Scientist: The target is the guanylate cyclase domain of Lachancea kluyveri adenylate cyclase: AIVFTDIKNSTFLWELFPDAMRAAIKTHNDIMRRQLRIYGGYEVKTEGDAFMVAFPTPTSALVWCLSVQLKLLEAEWPEEITSIQDGCLITDNSGTKVYLGLSVRMGVHWGCPVPEIDLVTQRMDYLGPVVNKAARVS

The starting binder is a nanobody: QVQLQESGGGLVQPGSSLRLSCAASGFTSDDYEDHWVRQAPGKGPEWVSSIDSITGIINYATSVKGRFSISRDNPSKTLYLQMNSLRPEDSAVYYCARVDHFIDGGYFRDMYYRGQGTQVTVSS

A model of the two together, with the target as the first chain:
Amino acid sequence: AIVFTDIKNSTFLWELFPDAMRAAIKTHNDIMRRQLRIYGGYEVKTEGDAFMVAFPTPTSALVWCLSVQLKLLEAEWPEEITSIQDGCLITDNSGTKVYLGLSVRMGVHWGCPVPEIDLVTQRMDYLGPVVNKAARVS
Amino acid sequence: QVQLQESGGGLVQPGSSLRLSCAASGFTSDDYEDHWVRQAPGKGPEWVSSIDSITGIINYATSVKGRFSISRDNPSKTLYLQMNSLRPEDSAVYYCARVDHFIDGGYFRDMYYRGQGTQVTVSS
């Protein structure tokens, strides 16, 4: 399974809050990569804040997506980032207010990756015909 | 050709009101957010308010909540910012901005646009 991720409004946020985004991207990338190691995912490609990752099963991909979303909610974010989300506060199971940070969009694709690409390492771009069952986790 | 054009700025006394307008033209997307952003001299940009085109959800920065009101008139394609109880710290160039959201070839895409800005000066 292939998962694409993207930070909603990232260009806009970079223009408004470059220092805050620098910190927020570090938090985001640390969460993404730590959860990849926990759930056995492979980082195929990363372009700035957009991740392309691969999992051996659709189930592991979905668990990773859910785990990342939960960790993003638990993380601390710069005030500039949370202030844009102020009208979308949520409450955790204990009734504590949780300020939303970066909004990460996720698309999950099923199928076989193309085995041959112009690669120098063990990392491959997964391109070609893919049987898509489009699922987006917001 | 897309365009955002702000108007309505000026010099006012503290406690006064102003209404800013932003005329949008050439846009074809129905899924977007409109924003007001301001920038004072020597400072970085400060996000002020937003309104979502689909959900209608409105958000305000803490510094303006209760004093400023964002609205949109869809027939005229005009975004407004009603600014009440103006303070000297509200002095800035005010920009309207739009972020269009769409999916292209299975990928999430955002297109960001910003107007030229209108000056608001609050001084006694």

How does it sit?

Colleague: Every structure and outcome here is a model's prediction, not an experimental finding. Numbering runs sequentially along each chain, without an antibody scheme.

The binder's H35, V37, P45, W47, V99 and Y112 gather around target F12 and L16, on a helix. In CDR1, E33 forms a salt bridge with target K8 and a hydrogen bond with N9. In CDR3, H101 rests against target K8, Y107 and F108 lie on the target's strands, and D110 pairs with target R105. Binder N59 and K65 hold the target loop containing D86 and G87.

Scientist: What does the binder mutation H35V do in CDR1?

Colleague: It is computed to be unfavorable. Histidine packs against target F12, whereas the valine design cannot be placed reliably, so its contacts are unknown. The starting design remains the parent, the one new mutations build on.

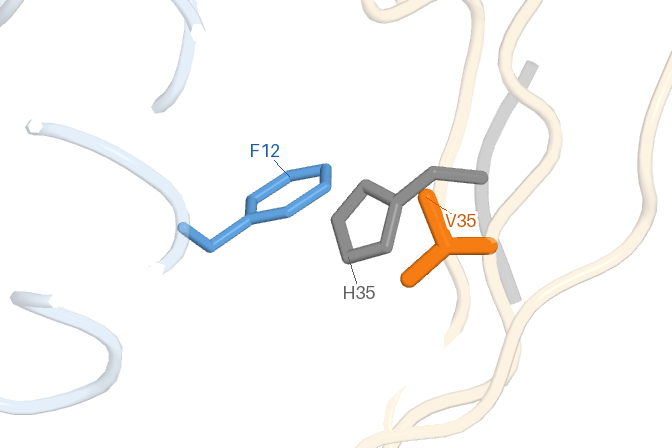
H35V beside target F12, with the old side chain gray, the new one orange and target residues blue. Dashes in these pictures mark polar contacts in a single prediction; the text follows the consensus of the predictions, so the two can differ.

Scientist: What about Y107R with R109H, in CDR3?

Colleague: The pair is computed to be favorable and becomes the parent. Tyrosine 107 lay against target F4, while arginine finds no consistent partner in this prediction. Position 109 grazes target R105 either way. Removing a positive charge near R105 may help, but this design cannot separate the two mutations.

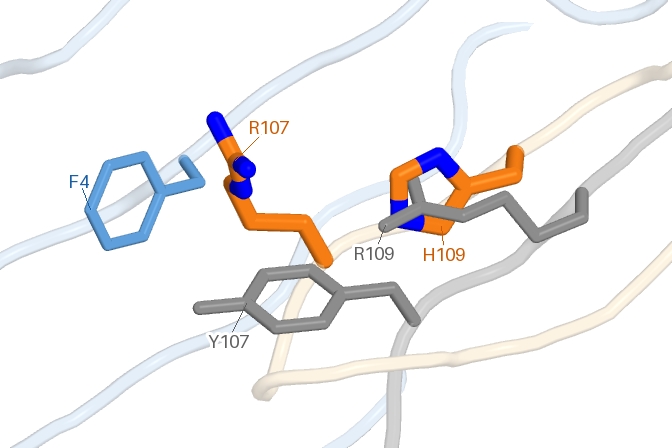
Y107R and R109H, with target F4.

Scientist: And H35V on this parent?

Colleague: It is again computed to be unfavorable. Valine does reach target F12, but binder V99 loses F12, V37 loses target L16, and Y112 loses its hydrogen bond to target E15. The smaller side chain may loosen the cluster around the helix, despite a new salt bridge from binder D31 to target R123.

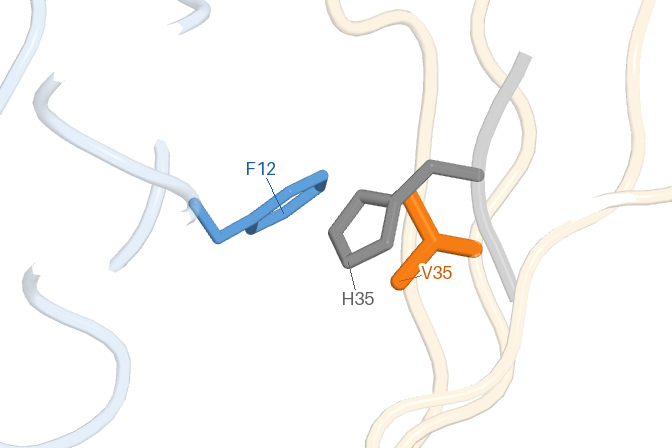
H35V, with target F12.

Scientist: How does V99I fare, at the start of CDR3?

Colleague: This mutation is computed to be favorable and carries forward. Valine touched target F12; isoleucine touches both F12 and N9. Its extra carbon plausibly fills the space beside the aromatic ring more snugly while keeping a branched, hydrophobic shape.

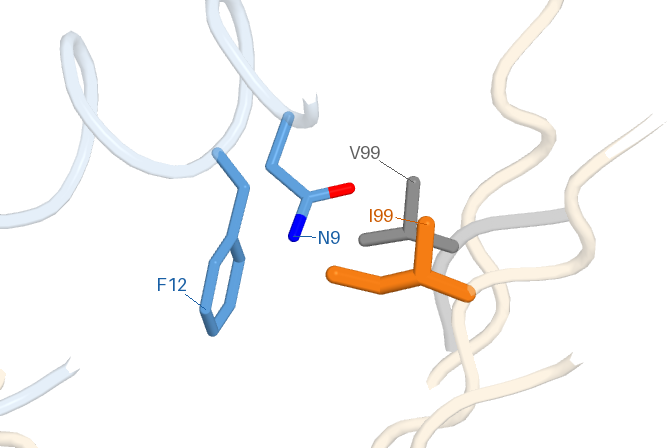
V99I, with target N9 and F12.

Scientist: What happens with I58K in CDR2?

Colleague: It is computed to be slightly favorable, so it joins the parent. Isoleucine had no stable contact, and lysine only brushes target G87. However, neighboring binder N59 gains packing against target I84 and hydrogen bonds to the I84 and G87 backbone, suggesting an indirect benefit.

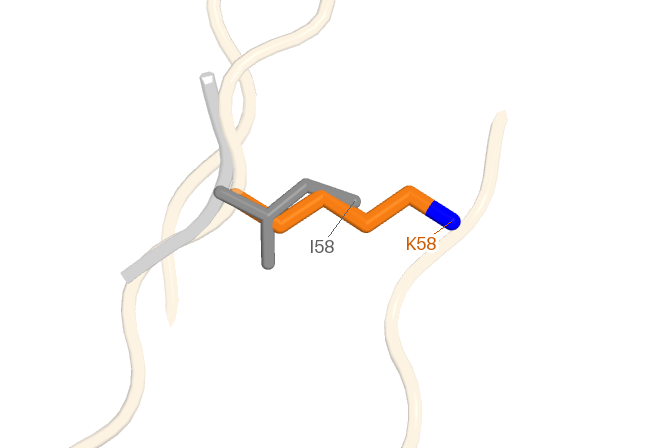
I58K, with the old binder laid onto the new pose and no target residue near enough to draw.

Scientist: And H101Y in CDR3?

Colleague: That is computed to be unfavorable, and histidine stays. Tyrosine keeps the contact with target K8 and adds packing and a hydrogen bond to N9, while binder E33 gains a salt bridge to target K133. These added contacts don't explain the result.

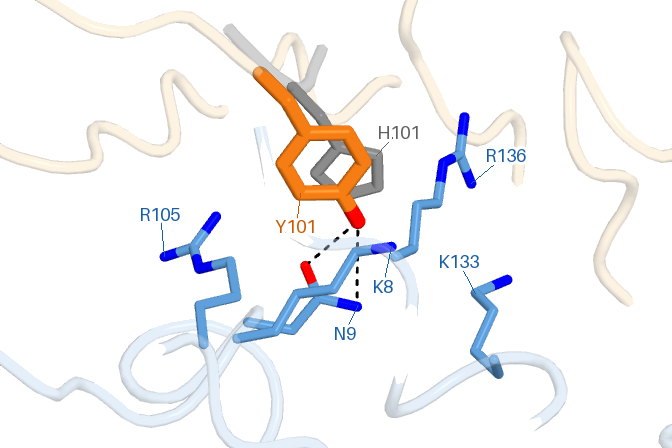
H101Y, with target K8, N9, R105, K133 and R136.

Scientist: Suppose D31Y in CDR1 comes with K58N in CDR2?

Colleague: Together they are computed to be about neutral, leaving the parent unchanged. Aspartate 31 had no regular partner, whereas tyrosine hydrogen-bonds to target K8. Asparagine 58 skims target G87 as lysine did. Each mutation may matter little, or their effects may cancel.

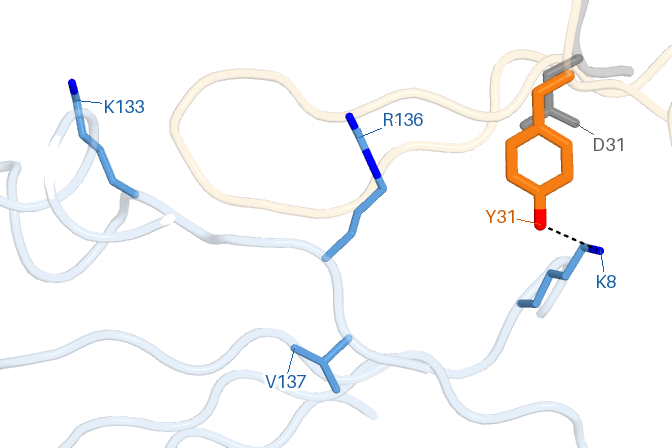
D31Y, with target K8, K133, R136 and V137.

Scientist: What about D31E alone?

Colleague: The longer acid is computed to be unfavorable and is dropped. Neither side chain engages the target steadily. Elsewhere, binder Y112 loses target T11 and N59 gains packing on the target's D86 loop, but no clear cause emerges.

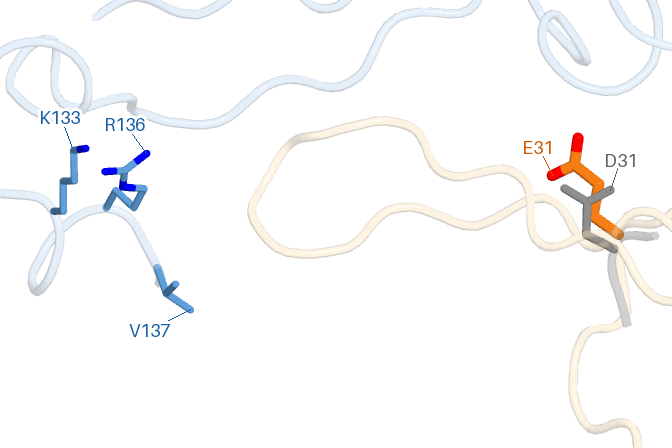
D31E, with target K133, R136 and V137.

Scientist: How do R107Y and H109D do together in CDR3?

Colleague: They are computed to be strongly unfavorable. In the current parent, R107 lies against target F4, and tyrosine does too. Aspartate 109 gives up histidine's faint contact with target R105, while binder F108 loses target G107 and Y112 loses target T11. The more negative loop may sit differently, though neither mutation can be blamed alone.

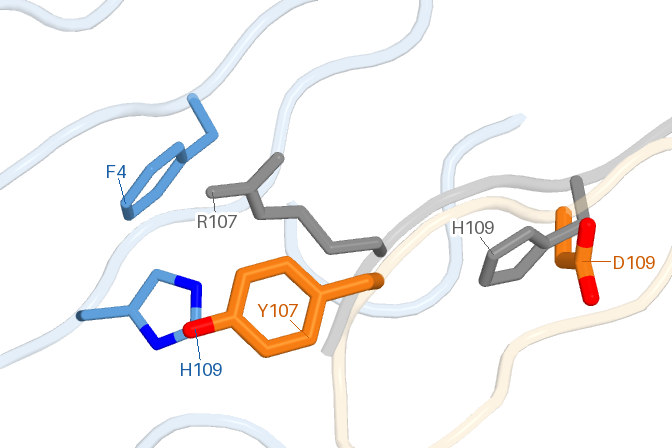
Binder R107Y and H109D, with target F4 and the target's own H109.

Scientist: And binder H109R by itself?

Colleague: Restoring arginine is computed to be slightly unfavorable, so H109 stays. Both residues only just reach target R105, and mild repulsion between the arginines is plausible. Charge may not be everything, since the design containing aspartate here also fares poorly.

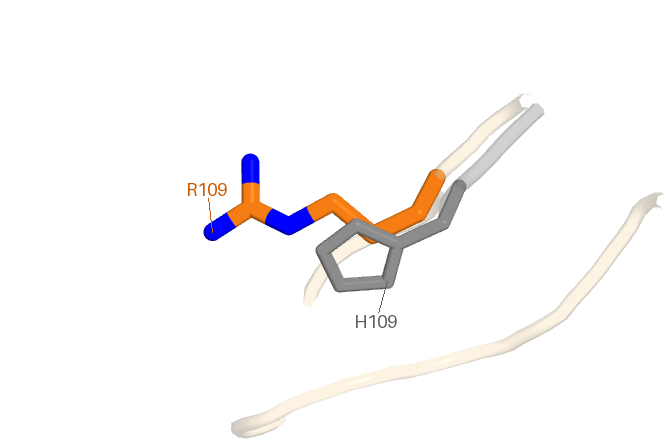
Binder H109R, with no target residue near enough to draw.

Scientist: What does I54A do in CDR2?

Colleague: It is computed to make little difference and isn't kept. Neither residue has a lasting target contact, which may explain the tolerance. Nearby binder T55 and I57 pick up target V137 without evident benefit.

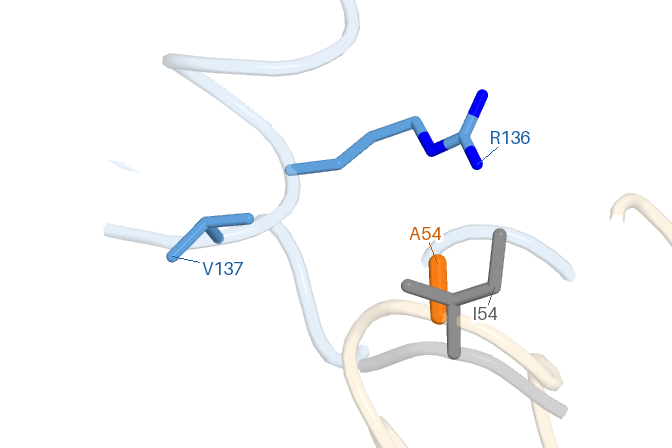
I54A, with target R136 and V137.

Scientist: What about F102E with Y112S, both in CDR3?

Colleague: This design is computed to be highly unfavorable. Position 102 makes no steady contact in either form. Tyrosine 112 covered target T11 and F12, while little serine scarcely reaches F12. Losing that aromatic packing is a likely cost, although F102E could also disturb the loop, where R107 loses target F4 and F108 loses target G107.

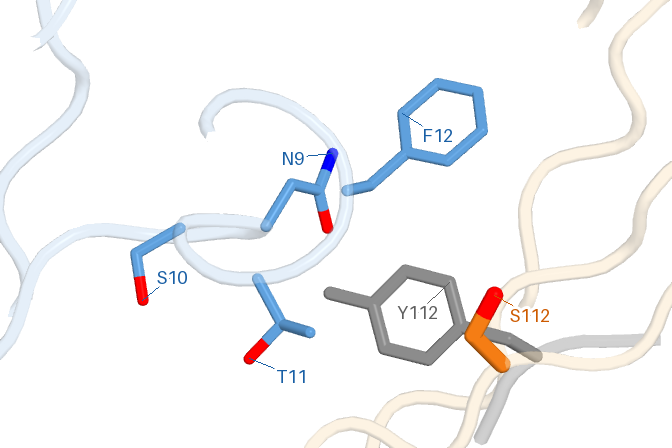
Y112S, with target N9, S10, T11 and F12.

Scientist: And N59R in CDR2?

Colleague: Arginine there is computed to be unfavorable. Asparagine hydrogen-bonds to the backbone of target I84, D86 and G87 and nestles against I84 and Q85. Arginine bonds to the Q85 and G87 backbone without that packing, and binder K65 loses its salt bridge to target D86. The compact amide, which stays, seems to fit this loop more closely.

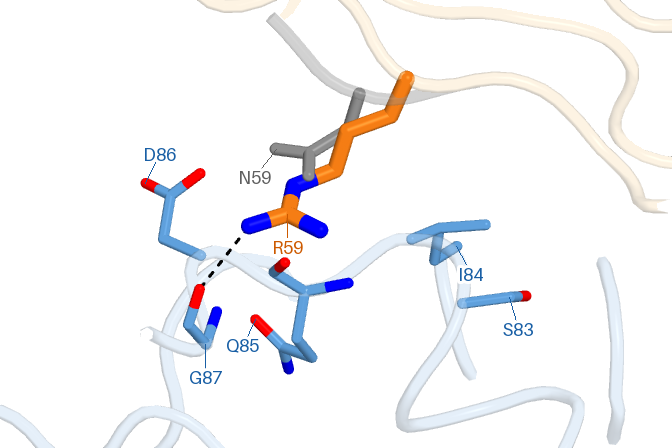
N59R, with target S83 through G87.

Scientist: What comes of R107F in CDR3?

Colleague: It is computed to be roughly neutral, and the parent stands. The pose shifts, with phenylalanine lying along target K133 through R136 instead of arginine's partner, F4. Meanwhile binder N59 loses its bonds to the target I84 and D86 backbone, so gains and losses may offset each other.

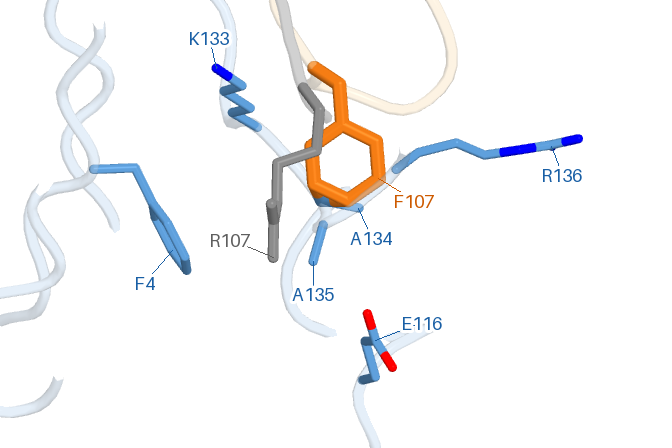
R107F, with target F4, E116 and K133 through R136.

Scientist: How about H101E with D110E in CDR3?

Colleague: The combination is computed to be very unfavorable, and no dependable pose emerges. In the parent, H101 leans on target K8, while D110 pairs with target R105 and bonds to the N9 backbone, close to acidic target D6. Adding one acid and lengthening another might strain that arrangement, but there are no new contacts to check this against.

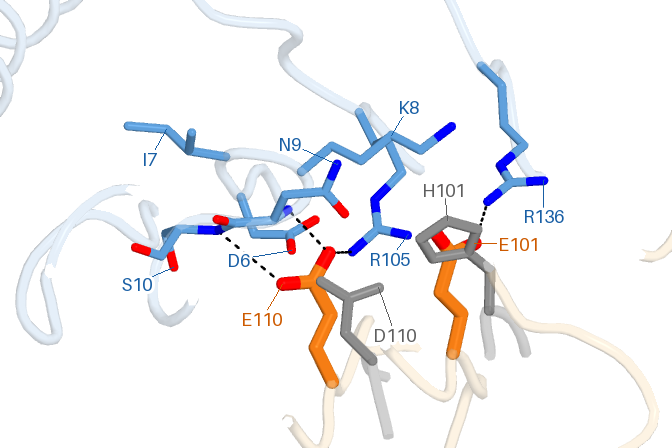
H101E and D110E, with target D6 through S10, R105 and R136.

Scientist: And I99V with R107Y?

Colleague: Reverting both CDR3 positions is computed to be unfavorable. Valine here touches target N9 and F12 just as isoleucine does, so reaching N9 is not unique to isoleucine. Position 107 trades target F4 for packing and a hydrogen bond with target R123, and binder W47 loses target F12. Poorer coverage of F12 may contribute, through either mutation.

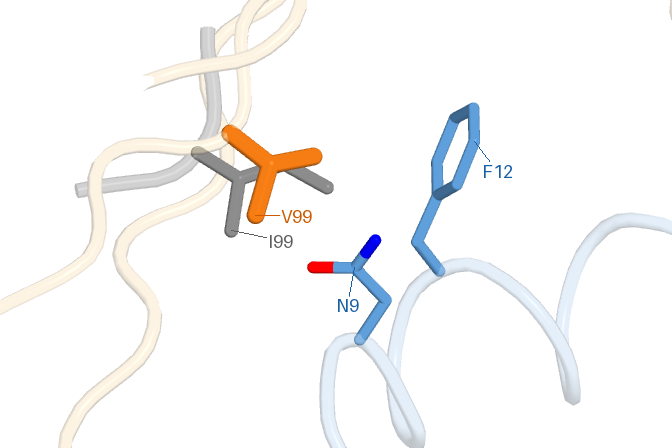
I99V, with target N9 and F12.

Scientist: Which design is best overall?

Colleague: The parent carrying I58K, V99I, Y107R and R109H: QVQLQESGGGLVQPGSSLRLSCAASGFTSDDYEDHWVRQAPGKGPEWVSSIDSITGIKNYATSVKGRFSISRDNPSKTLYLQMNSLRPEDSAVYYCARIDHFIDGGRFHDMYYRGQGTQVTVSS

It is computed to be far more favorable than the start, with moderate confidence in the predicted interface.

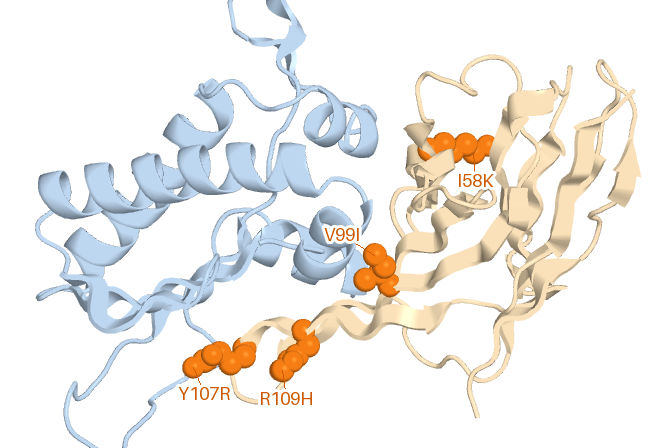
The final complex, with the target pale blue, the binder pale orange and side chains that differ from the start as orange spheres.

Scientist: So what does this target want from a binder?

Colleague: The predictions favor close hydrophobic and ring packing around target F12 and L16, supplied by binder H35, V37, P45, W47, I99 and Y112. At the target's D86 loop, they favor asparagine 59 bonding to backbone, alongside the K65 salt bridge and with slight help from K58.

Binder E33, H101 and D110 provide polar partners for target K8, N9 and R105, while aromatic F108 covers the strands, though only H101 among these is varied alone. Arginine and phenylalanine do about equally well at binder 107, and histidine is slightly preferred over arginine at 109.

The predictions disfavor valine at 35, arginine at 59, tyrosine at 101 and glutamate at 31. Above all, they argue against the paired mutations that make CDR3 more acidic, including the one that removes Y112's ring.